# Side-chain changes in a minibinder against a molybdopterin synthase subunit

The binder covered a surface of strands, loops and a helix edge on the molybdopterin synthase sulfur carrier subunit from Pseudomonadota. Exposed phenylalanine, leucine and valine side chains formed its center, with an aspartate-bearing loop on one side and a patch of mixed charge on the other.

Target sequence: MVSKLIEVSYFAVFREKAGRDSETFNTKSETVLDLFSEIEKIHGFGEPQGHCKVAINNDLVQWDAKIEDGDKVLFFPPVSGG

Starting binder, 77 residues: DLGRPPRPGAIRPNLEELREERRFLAIVARDYFRLARERIRRFGLPPGEARRQLAPARRNARTLRAIFLKALAISLQ

Folding the sequences together gives this model.
Amino acid sequence: MVSKLIEVSYFAVFREKAGRDSETFNTKSETVLDLFSEIEKIHGFGEPQGHCKVAINNDLVQWDAKIEDGDKVLFFPPVSGG
Amino acid sequence: DLGRPPRPGAIRPNLEELREERRFLAIVARDYFRLARERIRRFGLPPGEARRQLAPARRNARTLRAIFLKALAISLQ
């Protein structure tokens, strides 16, 4: 597995729980799902992945989408009424 | 940006999914501004501090718009 530098940005409740708008990760995760799991261990969002959305470089993607070095990843929590 | 081909794994929404995405992103943007305005009001933040509270919300709204416009462009291909 290859280490990657990924910029991760947070909205709404994710931003509040992370305590910041964005941060850079040095990660060996292959997919956005793996990355979300890694981040969940750090921040404890508590939102099931199936209710969330994710974007890479402004493309909304499936959760099995691969990440590459320098990618900008955006996680969206569920909107109310989930 | 909008002119780039979508990456592998990008979602190609149908019309109903586009409408839902637009609604979702609008709600997220409004919530971010609502929270910023609440902090400004409750703590009586001076103009410089108020500007700092609003800047991320403005930046995020631009990003959310770009995401929607990209999804729209993909659906039209």

The binder's two helices lay across target F11, L60, F76 and V79, while its N-terminal loop ran along target D59 to Q62. All structures and effects on binding came from a model's predictions, and none was measured. Each design was made from the running best and compared with it.

## 1. I67R

Binder I67, in helix 2, rested against target N58, L60 and F76. With arginine there, the model rated the design far less likely to bind. No reliable complex emerged, probably because a charge is costly to bury among hydrophobic side chains.

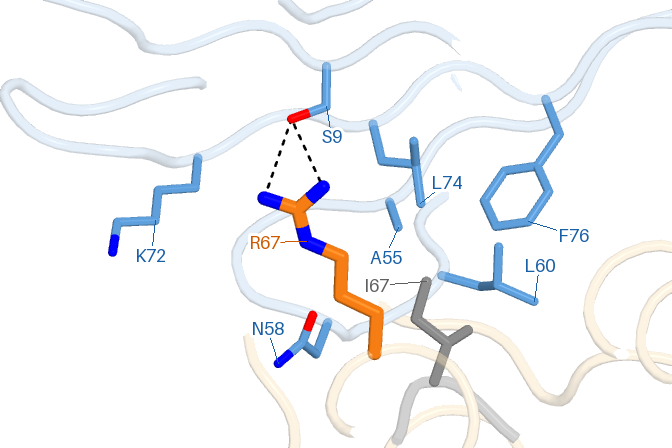
I67R is shown with the old side chain in gray, the new one in orange, and target residues including N58, L60 and F76 in blue. Each close-up shows one of several predicted models, with close polar atoms joined by dashes; the discussion ignores those that don't recur across predictions.

## 2. A10D

A10, in the binder's loop, touched target D59. Binding was predicted to be less likely after the change. The binder's placement became uncertain, and repulsion between the two aspartates was a plausible cause.

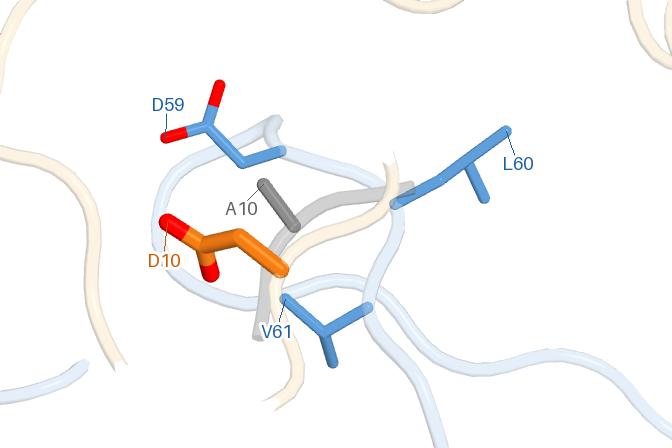
A10D is shown beside target D59, L60 and V61.

## 3. P56R

Binder P56, in helix 2, had no consistent partner on the target. The design was about as likely to bind, by the model, and the start remained the running best. The arginine formed a salt bridge with target D21 but sat near target R15, so attraction and repulsion may have cancelled.

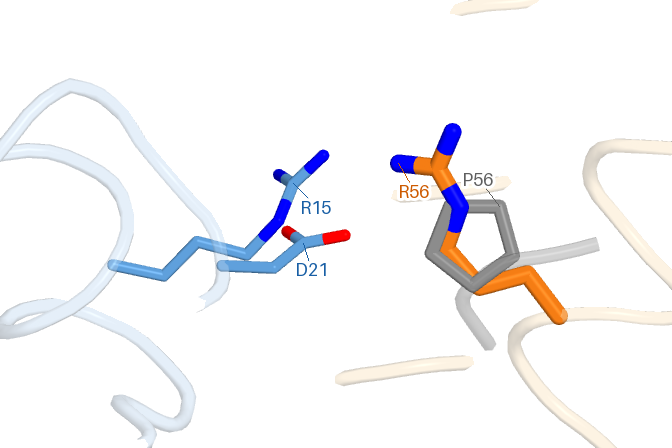
P56R is shown with target R15 and D21.

## 4. E21W/K70M

Binder E21, in helix 1, lay against target L60, and binder K70, in helix 2, paired with target D59. The model judged this design more likely to bind, and it became the running best.

The tryptophan spread over target K53, L60 and F76, while the methionine only grazed target N58 and D59. Binder D31 gained a salt bridge to target R15, and binder F24 and I27 lost some packing. Better coverage of the hydrophobic center may have outweighed the losses, although neither change was tested alone.

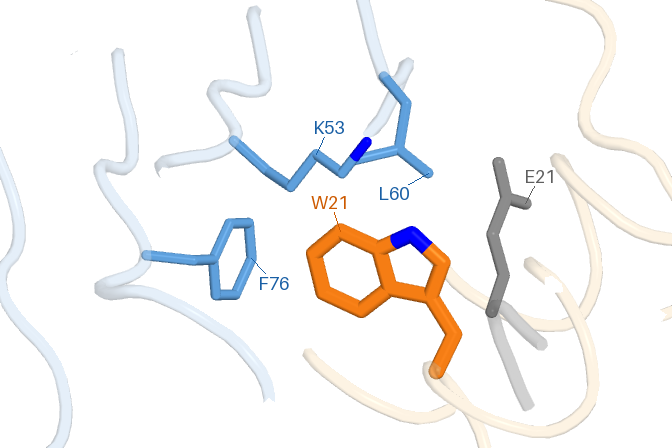
E21W is shown with target K53, L60 and F76.

## 5. R4E/R7M

In the binder's loop, R4 formed a salt bridge with target D59 and a hydrogen bond to the target backbone at N57. Binder R7 lay along target I56 and D59, bonded to the target backbone at K66 and paired with target D71. Replacing both made binding far less likely in the model. No dependable arrangement was found, presumably because these polar links were removed and a negative charge approached target D59.

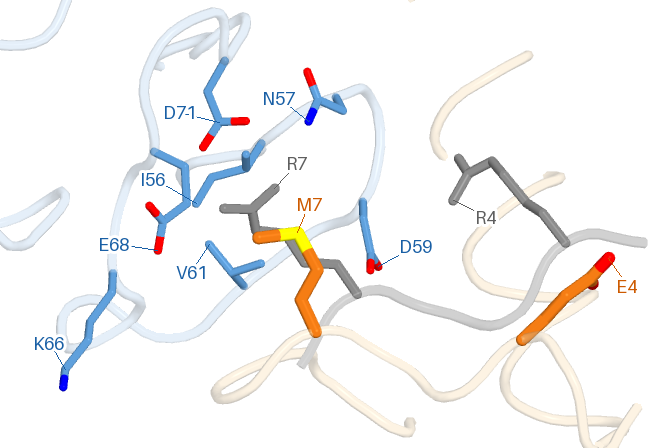
R4E/R7M is shown with target I56, N57, D59, K66 and D71.

## 6. R7M/M70I

Binder R7 tied the loop to target D59, K66 and D71, whereas binder M70 only brushed target N58 and D59. The design was less likely to bind, by the model, which could not place it with confidence. Methionine cannot reproduce arginine's salt bridge, a possible explanation, but the isoleucine may also have contributed.

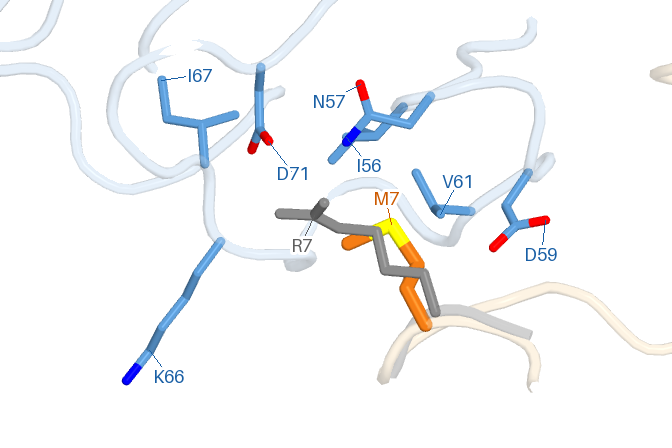
R7M is shown among target I56, D59, K66 and D71.

## 7. R7A/I67L

These changes replaced the same loop arginine, the partner of target D71, and binder I67, which then touched target N58 and L60. The predicted likelihood of binding fell sharply, and no clear interface remained. Alanine probably lacked the reach and charge needed in the loop, though the effect of leucine's different branching could not be separated.

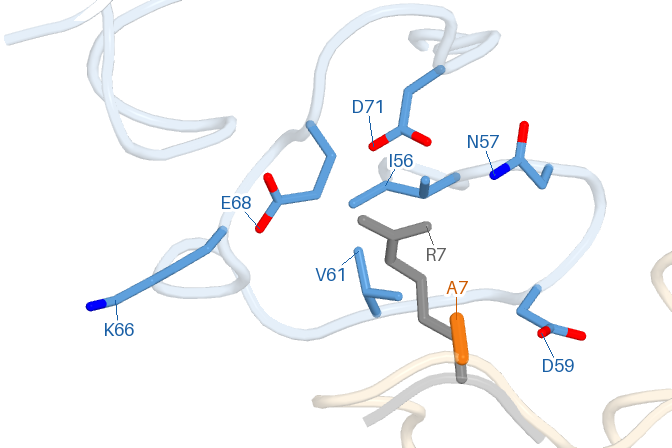
R7A is shown with target I56, D59, K66 and D71.

## 8. W21E/L64M

Binder W21 covered target K53, L60 and F76, and binder L64, in helix 2, sat against target F11 and F76. The model found the design far less likely to bind and gave it no settled position. Both changes could have disturbed the hydrophobic center. The start had formed an interface with glutamate at position 21, so that residue might not be the whole explanation.

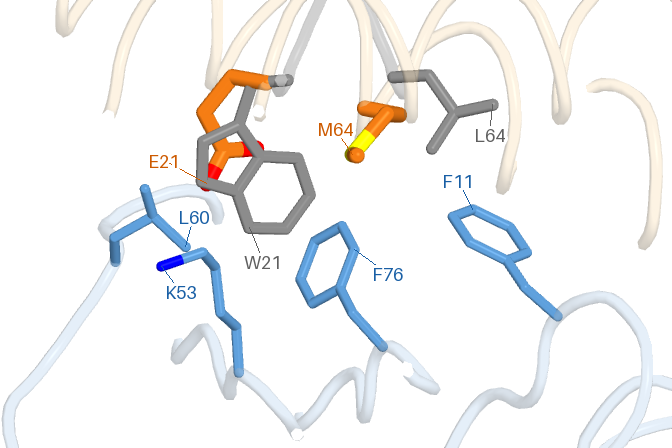
W21E/L64M is shown with target F11, K53, L60 and F76.

## 9. R4K/A71K

Binder R4 engaged target N57 and D59, while binder A71, in helix 2, lightly touched target L60. With both lysines, predicted binding was far less likely, and the complex was poorly defined. Lysine may have failed to match arginine's hydrogen bonding despite keeping its charge, or crowded target L60 from position 71.

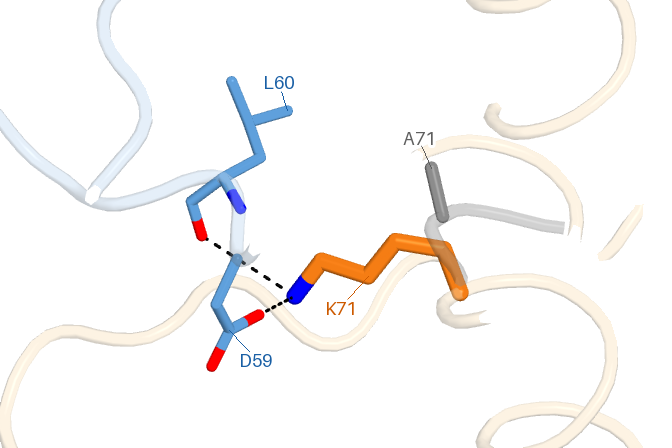
A71K is shown near target D59 and L60.

## 10. P6Y

P6, in the binder's loop, made only glancing contact with target D59. Tyrosine left the design far less likely to bind, by the model, with no trustworthy placement. So slight a contact did not explain the drop, but proline's rigidity may have positioned the nearby binder arginines.

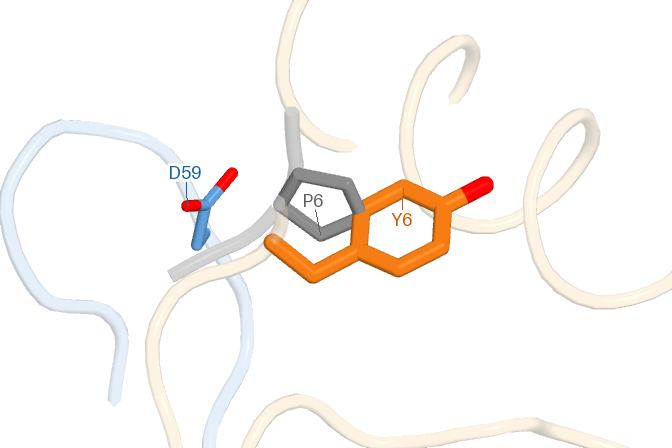
P6Y is shown beside target D59.

## 11. W21I

Binder W21 lay across target K53, L60 and F76. Isoleucine raised the predicted likelihood of binding and was carried forward.

It kept contact with target L60 and F76, while binder P13, E17 and F24 reached target L60, K53 and F11, respectively. Binder Y32 lost its hold on target Y10, F11 and R15. A smaller hydrophobic side chain may have let helix 1 settle more favorably.

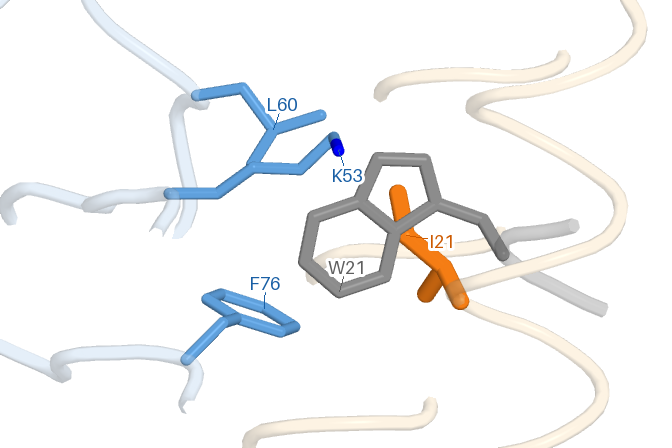
W21I is shown with target K53, L60 and F76.

## 12. Y32E

In the running best, binder Y32, in helix 1, had no persistent target contact. The glutamate design was far more likely to bind, by the model, and took over as the running best.

The new side chain lay against target F11, hydrogen-bonded to the target backbone at A12 and formed a salt bridge with target R15. Binder F24, I27 and L35 gained packing against target K53, V79 and A12, respectively, as contacts from binder P13, E17 and E20 lapsed. Glutamate probably suited this site because its carboxylate could satisfy both a backbone amide and a positive charge.

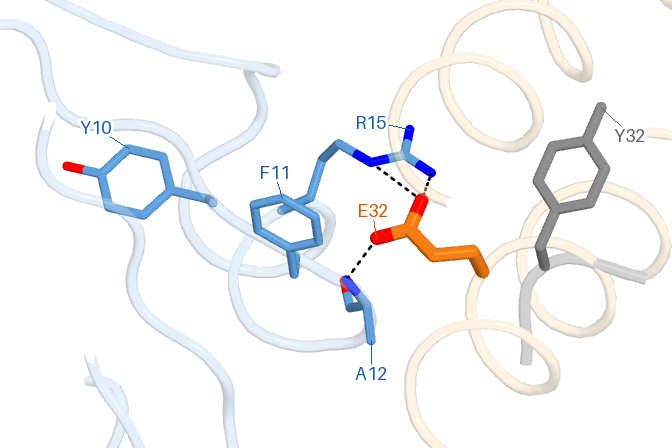
Y32E is shown with target Y10, F11, A12 and R15, with the old binder laid onto the new pose.

## 13. I67W/M70T

Binder I67 fitted against target N58, L60 and F76, and binder M70 skimmed target N58 and D59. The model rated binding far less likely.

The tryptophan reached target A55, N57 and L74 but left target F76, and the threonine touched target N58. Despite new packing elsewhere, binder R4 lost its links to target N57 and D59, and binder R7 lost its backbone hydrogen bond to target D59. The bulky ring may have displaced the loop, although its effect was not isolated.

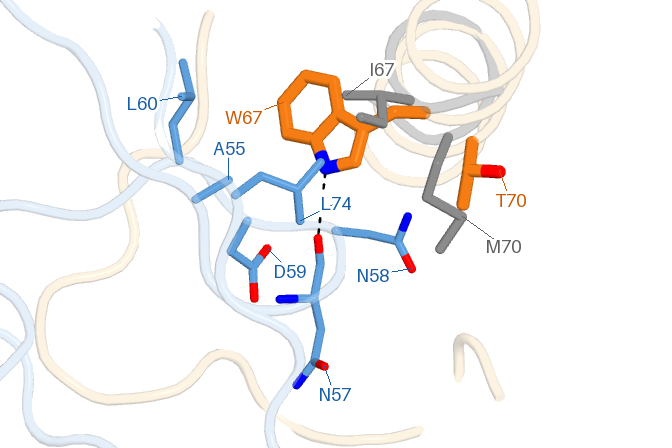
I67W/M70T is shown with target A55, N57, N58, L60 and L74, with the old binder laid onto the new pose.

## 14. E20S

Binder E20, in helix 1, made no lasting contact with the target. The predicted likelihood of binding was essentially unchanged, and the change was not kept. Serine found no partner either, suggesting that the position contributed little.

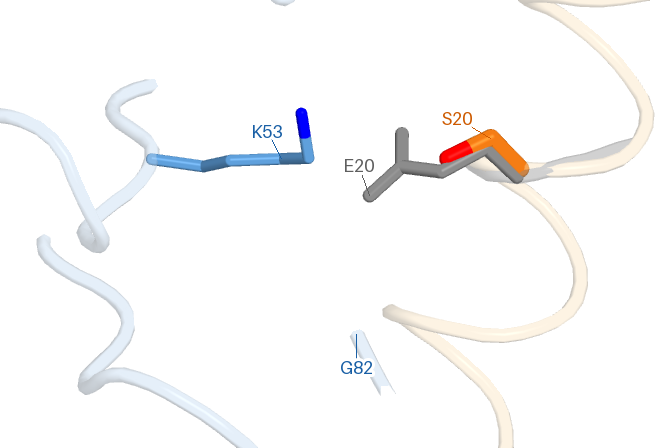
E20S is shown with target K53 and G82.

## 15. P6K/R42D

Binder P6 grazed target D59, and binder R42, in helix 1, had no regular target contact. Together the changes made the design far less likely to bind, by the model. Neither new residue engaged the target, but binder R4 and R7 lost the same links as in design 13. This fitted a role for proline in shaping the loop, without excluding an effect of R42D.

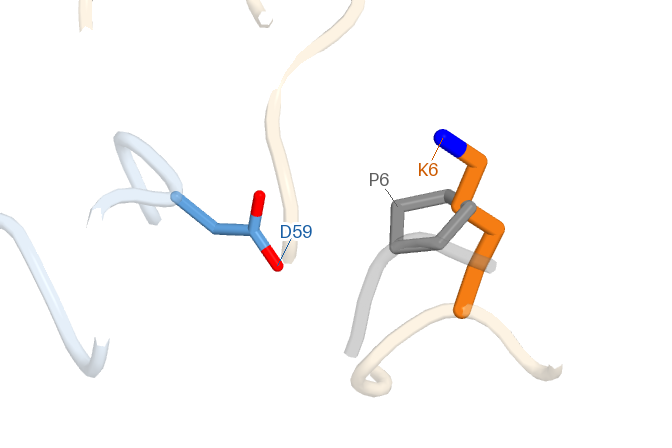
P6K is shown near target D59.

## 16. N60M

Binder N60, in helix 2, rested on target F11. Methionine greatly lowered the predicted likelihood of binding. It still touched target F11, and binder L25 reached target F76, but the salt bridge from binder R59 to target D21 disappeared. That loss may have mattered, though the contacts did not clearly explain so large an effect.

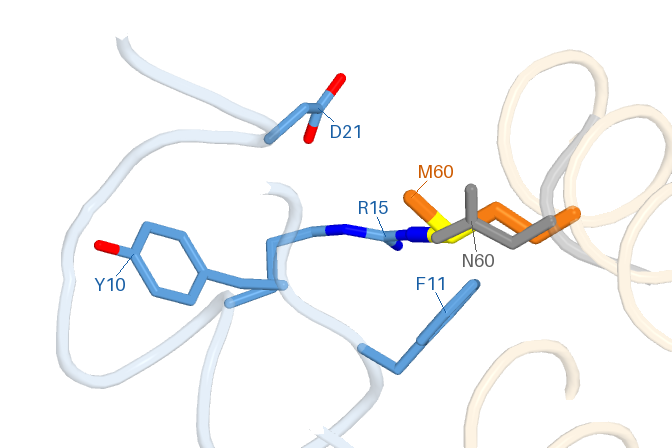
N60M is shown with target Y10, F11, R15 and D21.

## 17. V28I

Binder V28, in helix 1, touched target F11. The model scored the design as about equally likely to bind, so valine stayed. Isoleucine also reached target F76, P77 and V79, which suggested that there was room for its extra carbon but little to gain.

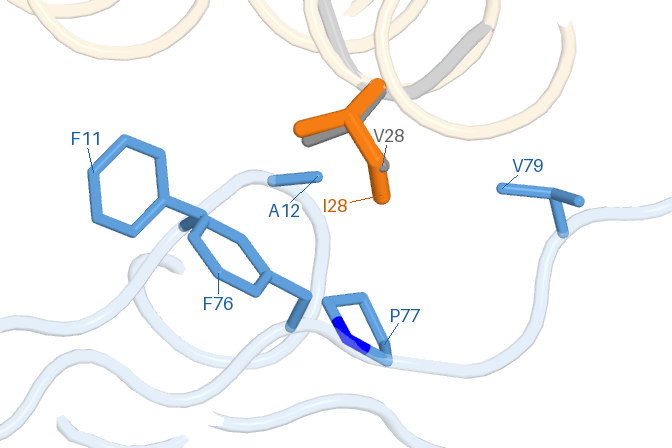
V28I is shown among target F11, F76, P77 and V79.

## 18. E32D/T63H

Binder E32 engaged target F11, A12 and R15, and binder T63, in helix 2, also touched target F11. This design was less likely to bind, according to the model.

The aspartate kept polar links to target A12 and R15, and the histidine met target N58 and L74, but neither retained contact with target F11. Salt bridges from binder R39 and R59 to target E16 and D21, respectively, were also lost. These losses probably outweighed the new contacts, though neither change could be blamed alone.

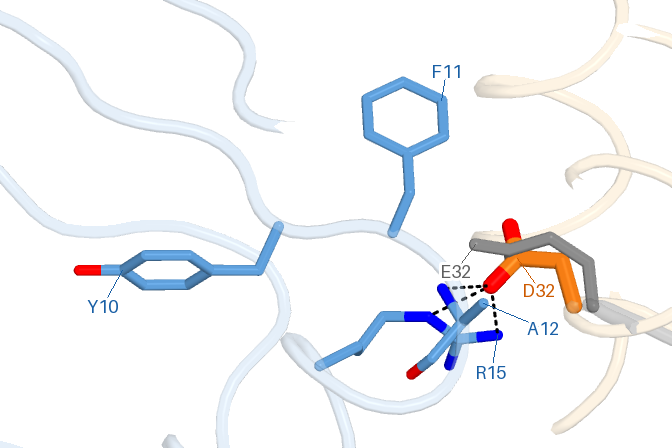
E32D is shown with target Y10, F11, A12 and R15.

## The final design and the target's preferences

Design 12 was the best overall. It differed from the start by E21I/Y32E/K70M and was far more likely to bind, by the model, with a confidently predicted interface.

Final sequence: DLGRPPRPGAIRPNLEELREIRRFLAIVARDEFRLARERIRRFGLPPGEARRQLAPARRNARTLRAIFLMALAISLQ

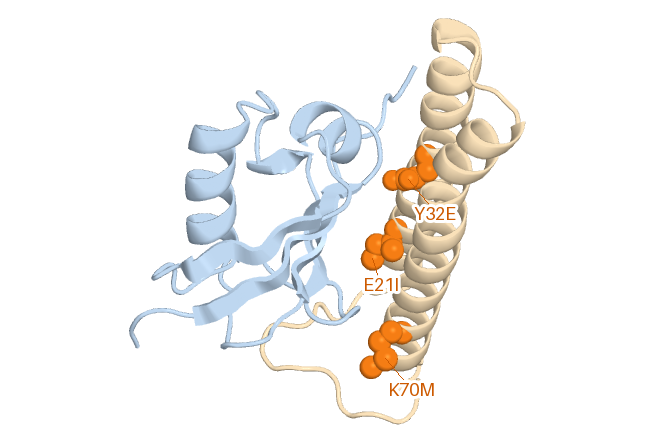
The whole final complex is shown with the target in pale blue, the binder in pale orange and the side chains that differ from the start as orange spheres.

The predictions favored hydrophobic side chains over target F11, L60, F76 and V79, supplied by binder I21, F24, I27, V28, L64 and I67. Isoleucine was preferred to tryptophan at binder position 21, while valine and isoleucine served about equally at 28. Around this center, the favored design paired opposite charges: binder E32 with target R15, the clearest single gain, and binder R39 and R59 with target E16 and D21. Its loop kept P6, directed R4 and R7 to target D59 and D71, and made backbone hydrogen bonds from G9 and I11 to target Q62 and L60.

The predictions disfavored arginine at binder position 67, aspartate at 10, tyrosine at 6 and methionine at 60. On the less direct evidence of paired changes, they also argued against replacing either loop arginine, enlarging binder I67 or giving up the packing of binder E32 and T63 against target F11.